# Mutating a minibinder against a Salinicoccus thioesterase

Target, a thioesterase from Salinicoccus: METIKTENGVVIEYPAGCGNAPRKFFLVEAVAAVLEKDGPFLEGAVTEEAQLPEIPGDIEKITMNSIITHGKDAAMECTLHFQSRASLEAGIFVTFKSAGKNVIRRVNIFRKAAE

Starting binder: SRNMAIKKVEKYVEFIKNQNIDESVKEKVLLEGALTLKKLREAPEKEVEDIEDKFYNFVAEQVSPDLHEKLFALTQ

Predicted starting complex, target first:
């Protein structure tokens, strides 16, 4: 696992080697941008039609357990670690606008159901 | 822009020419690249993005995910 830290102190862990895979590393940067509310980055990275999900304000770390990309499609298995409550596992599915451009057209998040 | 799209498609074609991959796949991509470049030179500006994106999607379907990742890295 490699790590980066957002400007607001959230730790992002991601698989080794993603730094050499610009489609995968773009997804790491996009997660960081959402957590930082980096409007300039997101304006270029996400289409107007895409509806980004609301992100809880009490996340202290995200572990991106795996990142898969193929053409226009991407999927991430993530664990969200919170300051004072149990971690949450999520599947994040991304559709890019094009296989040739790092522009997100759609995001769907599926959370593991509570027991 | 049209010029940026033409340059990027040309980079895709040149990269594929130099790969040690199945010749029928290479021929398909090179043919589609030539047709795409012809369309890009003639199309109205508003159609350029759709034309280039169809080519990128086509290439991604023809080659392995790993090869596409390398291609993407070298053509950005």
């Amino acid at each position: 696992m490699e790590t980066i830290k957002t400007e607001n102190g959230v730790v992002i862990e991601y698989p080794a080697g993603c730094g050499n895979a610009p489609r995968k590393f773009f997804l790491v940067e996009a997660v960081a941008a959402v957590l930082e509310k980096d409007g300039p980055f997101l304006e270029g990275a996400v289409t107007e039609e895409a509806q980004l999900p609301e992100i809880p304000g009490d996340i202290e770390k995200i572990t991106m357990n795996s990142i898969i990309t193929h053409g226009k499609d991407a999927a991430m298995e993530c664990t969200l670690h919170f300051q004072s409550r149990a971690s949450l596992e999520a599947g994040i599915f991304v559709t890019f606008k094009s296989a040739g451009k790092n522009v997100i057209r759609r995001v769907n998040i599926f959370r593991k159901a509570a027991e | 822009s049209r010029n940026m799209a033409i340059k990027k498609v040309e980079k895709y074609v040149e990269f594929i020419k130099n790969q040690n991959i199945d010749e029928s796949v290479k021929e398909k991509v090179l043919l589609e690249g030539a047709l795409t470049l012809k369309k890009l030179r003639e199309a109205p500006e508003k159609e350029v993005e759709d034309i280039e994106d169809k080519f990128y999607n086509f290439v991604a379907e023809q080659v392995s995910p790993d090869l596409h990742e390398k291609l993407f890295a070298l053509t950005q």

All structures and binding outcomes here were computed, not measured.

## 1. S24K, N57D

S24, in helix 2, had no steady target contact. N57, in helix 3, lay against target K72 and hydrogen-bonded to the target's A99 backbone. Predicted verdict: a gain over the starting binder, making this design the baseline. D57 kept both contacts, touched target S98 and formed a salt bridge with target K72. That charge pairing probably helped, though S24K was not tested separately.

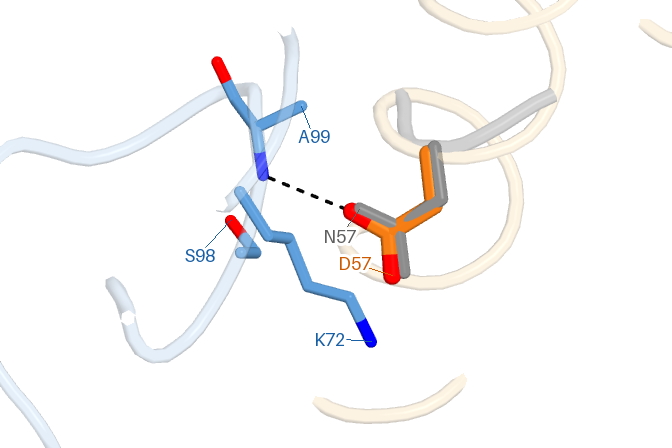
N57D beside target K72, S98 and A99, with the old side chain gray, the new one orange and the target blue. Throughout, dashed lines are the polar contacts of just the one model drawn; only those that persist from model to model count as bonds in the text.

## 2. N18K, Y56W

N18, in helix 1, was off the interface, while Y56, in helix 3, rested on target G100. According to the prediction, the variant bound worse than the baseline. W56 also reached target A99, but binder K8 lost its hydrogen bond to target G100, and binder E52 and D53 stopped packing against target K101. The larger ring may have displaced its neighbors.

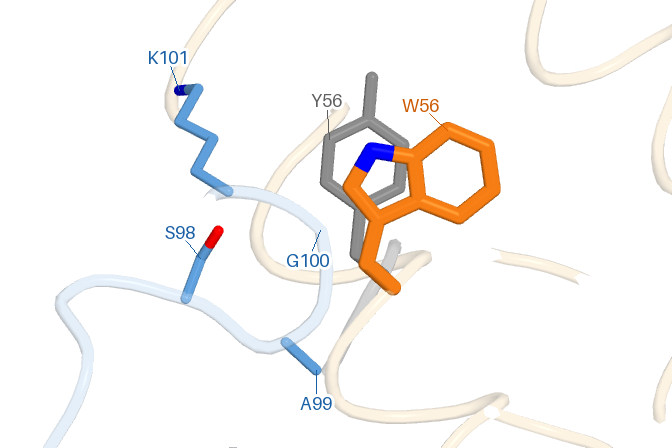
Y56W beside target S98 to K101.

## 3. L40M, Y56W, A73G

L40, in helix 2, made no lasting contact, Y56 touched target G100, and A73, in helix 4, met target P22. With these mutations, the modelled association seemed to deteriorate sharply. No reliable pose emerged, so contacts could not explain why.

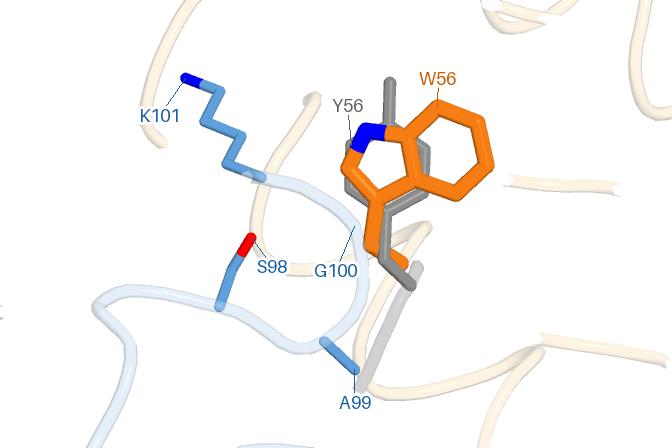
Y56W with target S98 to K101.

## 4. E69Q, F72I

In helix 4, E69 touched target A21 and R23 and hydrogen-bonded to the latter's backbone. F72 nestled among target P22, R23, G100, K101 and N102. In the prediction, this mutant looked like a large step backward, with no dependable placement. A shorter, branched isoleucine probably could not fill the ring's space, although E69Q may also have hurt.

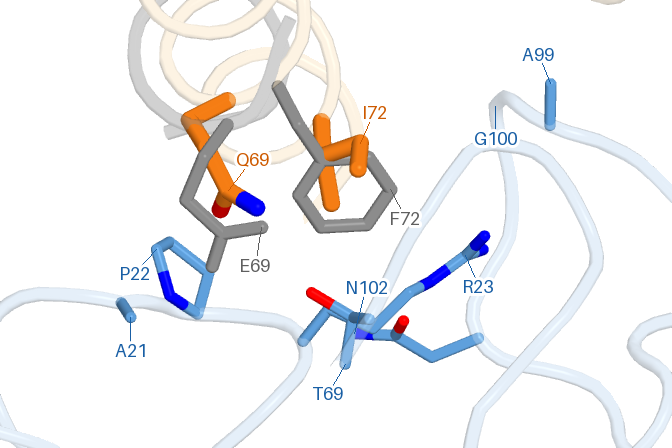
F72I and E69Q near target A21 to R23, G100 and N102.

## 5. D57N, F72E

D57 paired with target K72, and binder F72 spanned the target segments around P22 and G100. Computed verdict: a heavy loss, with no convincing pose. The starting binder had docked with N57, so suspicion fell mainly on placing a charge where the aromatic ring had packed.

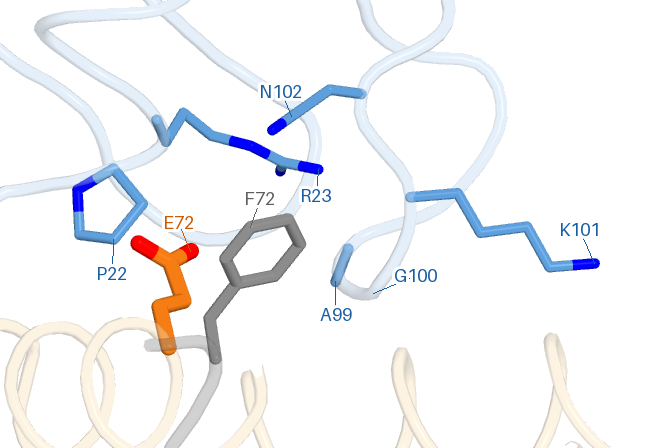
F72E among target P22, R23 and A99 to N102.

## 6. Y12R, E49D, E69H

Y12, in helix 1, grazed target G100. E49, in helix 3, formed salt bridges with target K97 and K101, and E69 held the target's R23 backbone. The variant was predicted to bind far worse than the baseline, and its position was uncertain. Adding arginine while removing an acid may have suited this lysine-rich surface poorly.

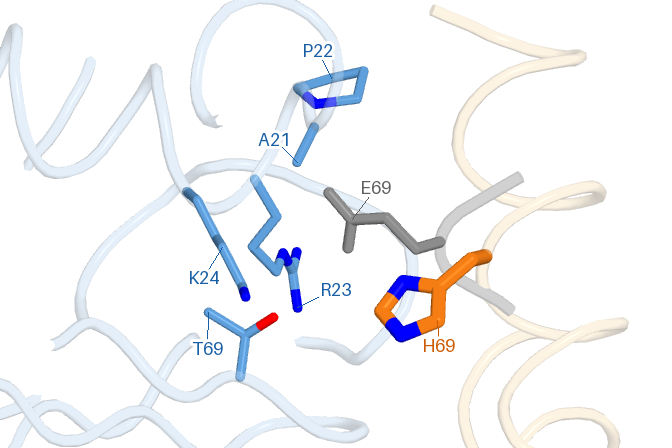
E69H near target A21 to K24 and T69.

## 7. K8H, Y56N, F72V

K8, in helix 1, hydrogen-bonded to the backbone of target G100, a residue that binder Y56 and F72 also covered. With these mutations, the predicted association deteriorated severely, leaving no trustworthy pose. Glycine exposes backbone for flat rings to lie on, and the smaller replacements probably left it uncovered.

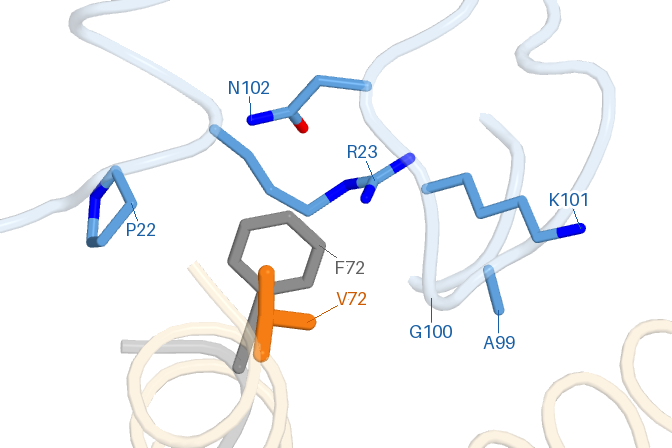
F72V among target P22, R23 and A99 to N102.

## 8. V29I, L35K, Q62N

V29 and L35, in helix 2, and Q62, in helix 3, had no steady target contacts. As modelled, the mutant looked like an improvement, and it became the baseline. The new residues also stayed off the interface, so contacts did not explain the gain.

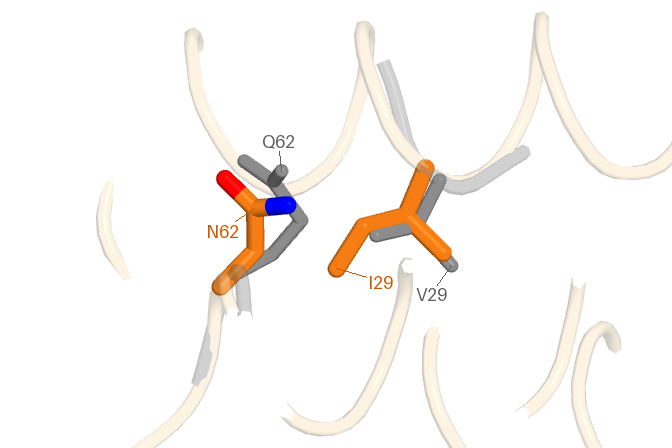
V29I and Q62N, with no target residue close enough to draw.

## 9. L40M, Y56W, A73G

The mutations of design 3 recurred on the new baseline, where L40 was off the interface, Y56 touched target G100 and A73 touched target P22. Predicted verdict: a loss. W56 added target A99, but G73 only brushed target P22, and binder E52 and D53 lost their packing on the target. As in design 2, tryptophan may have crowded helix 3.

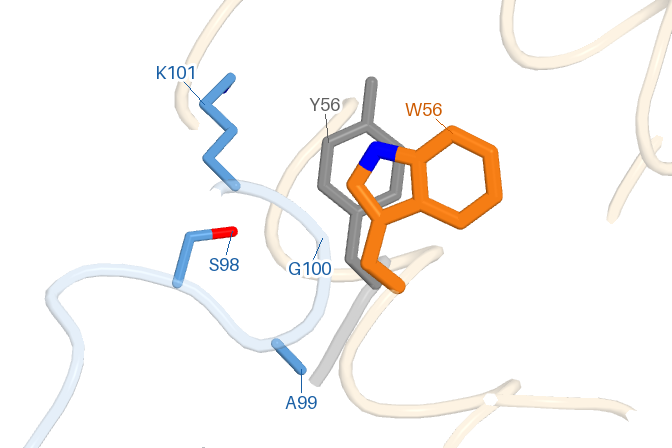
Y56W alongside target S98 to K101.

## 10. Y56K, E69N, F72N

Y56 covered target G100, E69 held target R23, and F72 touched both. According to the prediction, this variant bound far worse than the baseline. It found no credible pose, plausibly because polar side chains had replaced two central rings.

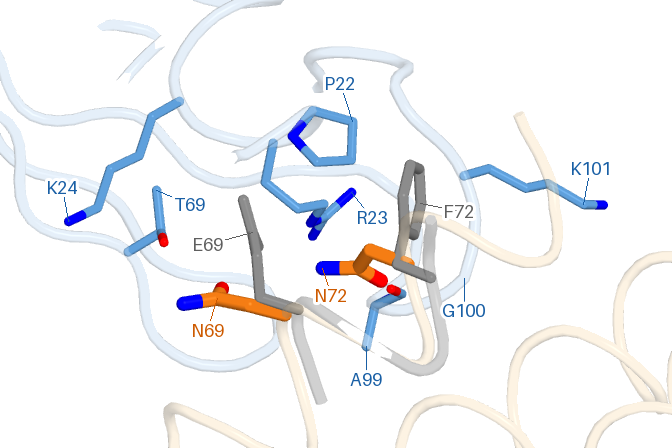
F72N and E69N, laid onto the earlier pose, near target P22 to K24 and A99 to K101.

## 11. Y12Q, Y56W

Y12 skimmed target A99 and G100, and Y56 rested on the latter. With this pair, the computed association seemed to improve, and both mutations entered the baseline.

Q12 made no steady contact, while W56 covered target A99 and G100. Binder E49 gained packing on target K101, binder H68 reached target G71, and binder E69 added a hydrogen bond to the target's K24 backbone. Binder K8 and E52 lost contacts. Since Y56W had fared badly alongside Y12, the smaller glutamine may have made room for it.

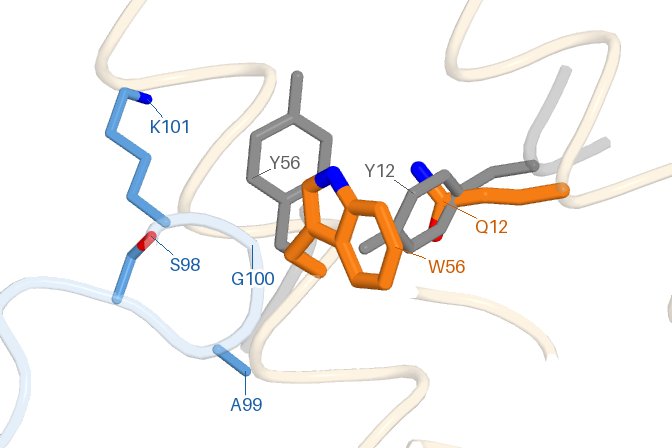
Y56W and Y12Q beside target S98 to K101.

## 12. H68F, F72Y

H68, in helix 4, touched target G71 and A99 and hydrogen-bonded to the latter's backbone. F72 sat between target P22 and G100. In the prediction, the mutant looked like a major step backward. F68 could not make histidine's hydrogen bond. Y72 gained one to target N102, but binder E69 traded its backbone bonds for a salt bridge with target K24. The lost backbone bonds probably outweighed these additions.

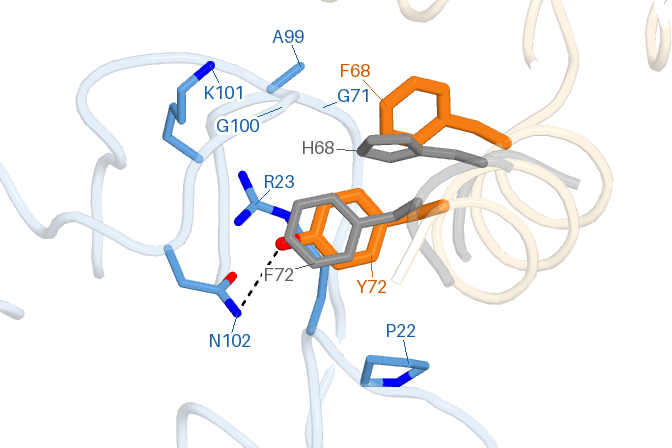
F72Y and H68F near target P22, R23, G71, A99 and N102.

## 13. D57F, P65E

D57 engaged target K72 and A99, while P65, in helix 4, grazed target T69. Computed verdict: a large loss. The binder docked differently, with F57 on target P22, R23 and G100, and E65 on target S98. With the salt bridge gone, the new ring may have competed for the site of binder F72.

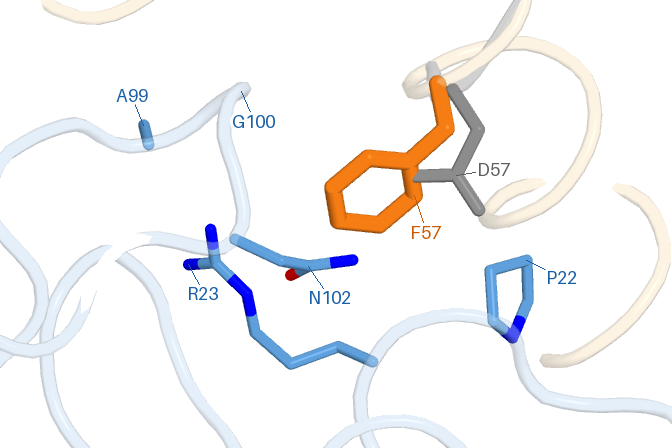
D57F near target P22, R23 and G100, with the old binder laid onto the new pose.

## 14. D57N, F72Y, A73L

D57 paired with target K72, and binder F72 and A73 both leaned on target P22. The variant was predicted to bind far worse than the baseline and could not be placed reliably. A lost charge pair and extra bulk in helix 4 were both plausible causes.

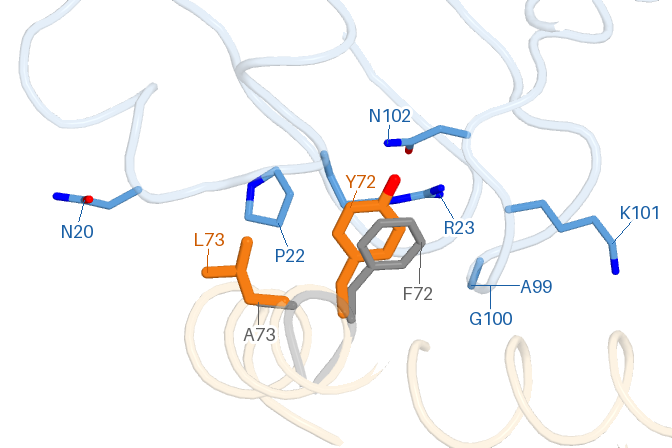
F72Y and A73L, laid onto the earlier pose, near target P22, R23, G100 and N102.

## 15. E49D, E69R, F72M

E49 paired with target K101, E69 bonded to the target backbone at R23 and K24, and F72 bridged the target's P22 and G100 segments. With these mutations, the modelled association deteriorated greatly. D49 formed salt bridges with target K97 and K101, but R69 merely brushed target N20, and M72 kept only target G100. Additional salt bridges along helix 3 apparently could not replace the hold of helix 4.

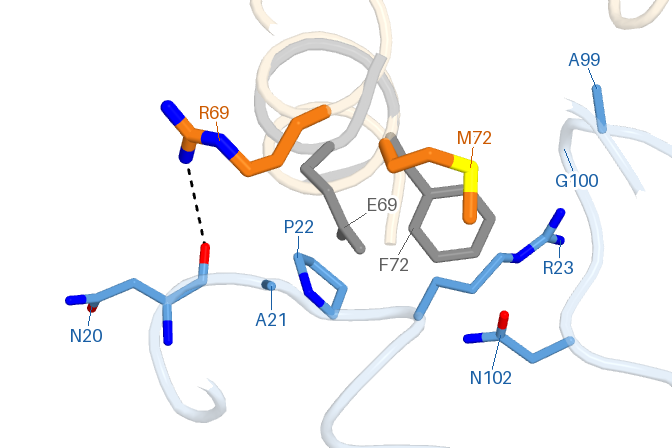
F72M and E69R near target N20 to R23 and G100.

## 16. L30I, V63I, A73G

L30, in helix 2, and V63, in a loop, were off the interface, while A73 met target P22. As computed, the mutant looked like an improvement and became the baseline. Neither isoleucine engaged the target, and G73 scarcely reached target P22. Contacts did not explain the gain, which might reflect packing within the binder.

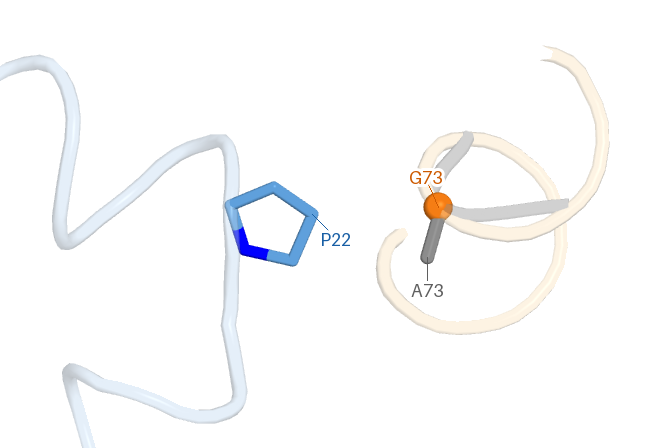
A73G beside target P22.

## 17. V25T, K54N

V25, in helix 2, and K54, in helix 3, had no lasting target contacts. Predicted verdict: neutral, so the baseline stayed. Neither replacement engaged the target, which probably explained the lack of effect.

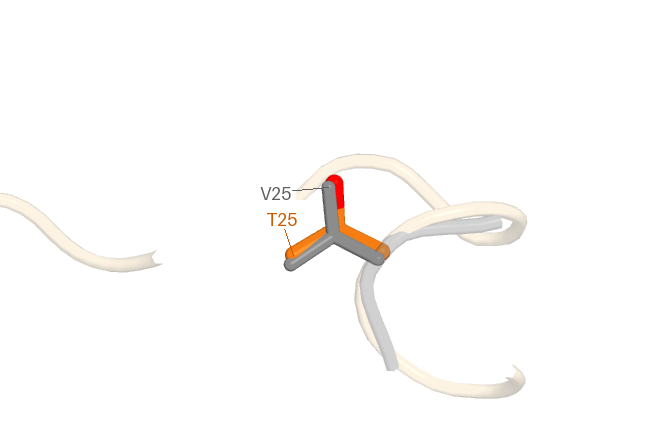
V25T, with no target residue near enough to show.

## 18. N18K, K54N

Both N18 and K54 lay outside the interface. According to the prediction, the variant bound about as well as the baseline, which was kept. The new residues made no steady contacts either, suggesting that the loss in design 2 owed more to Y56W than to N18K.

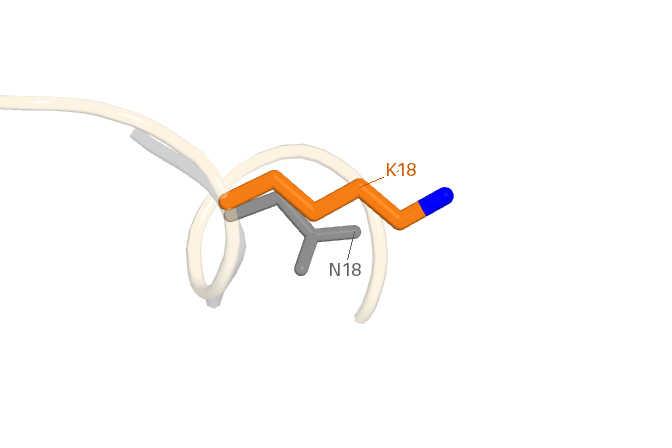
N18K, with no target residue in drawing range.

## What this target wants from a binder

Design 16 was the best overall, with a confidently modelled interface and far better predicted binding than the start. It carried Y12Q, S24K, V29I, L30I, L35K, Y56W, N57D, Q62N, V63I and A73G.

Final binder: SRNMAIKKVEKQVEFIKNQNIDEKVKEKIILEGAKTLKKLREAPEKEVEDIEDKFWDFVAENISPDLHEKLFGLTQ

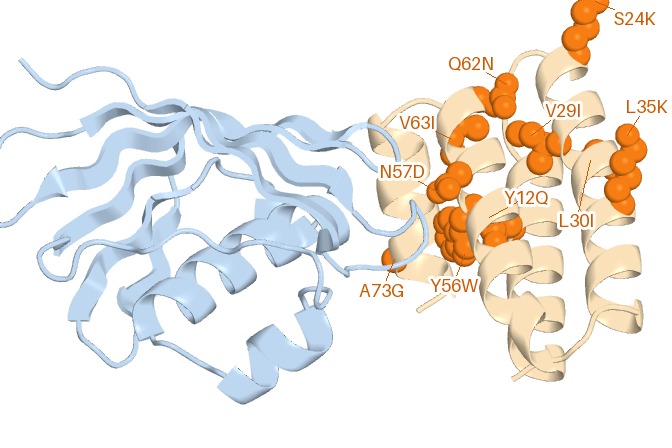
The final complex, with the target pale blue, the binder pale orange and side chains that differ from the start as orange spheres.

The predictions favored acids along helix 3 facing the target's lysines: E49 for target K97 and K101, D53 for target K101 and neighboring S98, and D57 for target K72. They also favored aromatic cover over target G100, from phenylalanine at binder position 72 and tyrosine or tryptophan at 56. Tryptophan was part of a gain only when paired with Y12Q. In helix 4, they favored side chains that hydrogen-bond to the target backbone: H68 to target A99, and E69 to target R23 and K24.

The predictions argued against replacing binder F72 or E69, or removing the acid at 57. Every design that did so fared far worse, even with F72Y, although each carried several mutations. Extra salt bridges did not make up for lost ring packing or backbone bonds.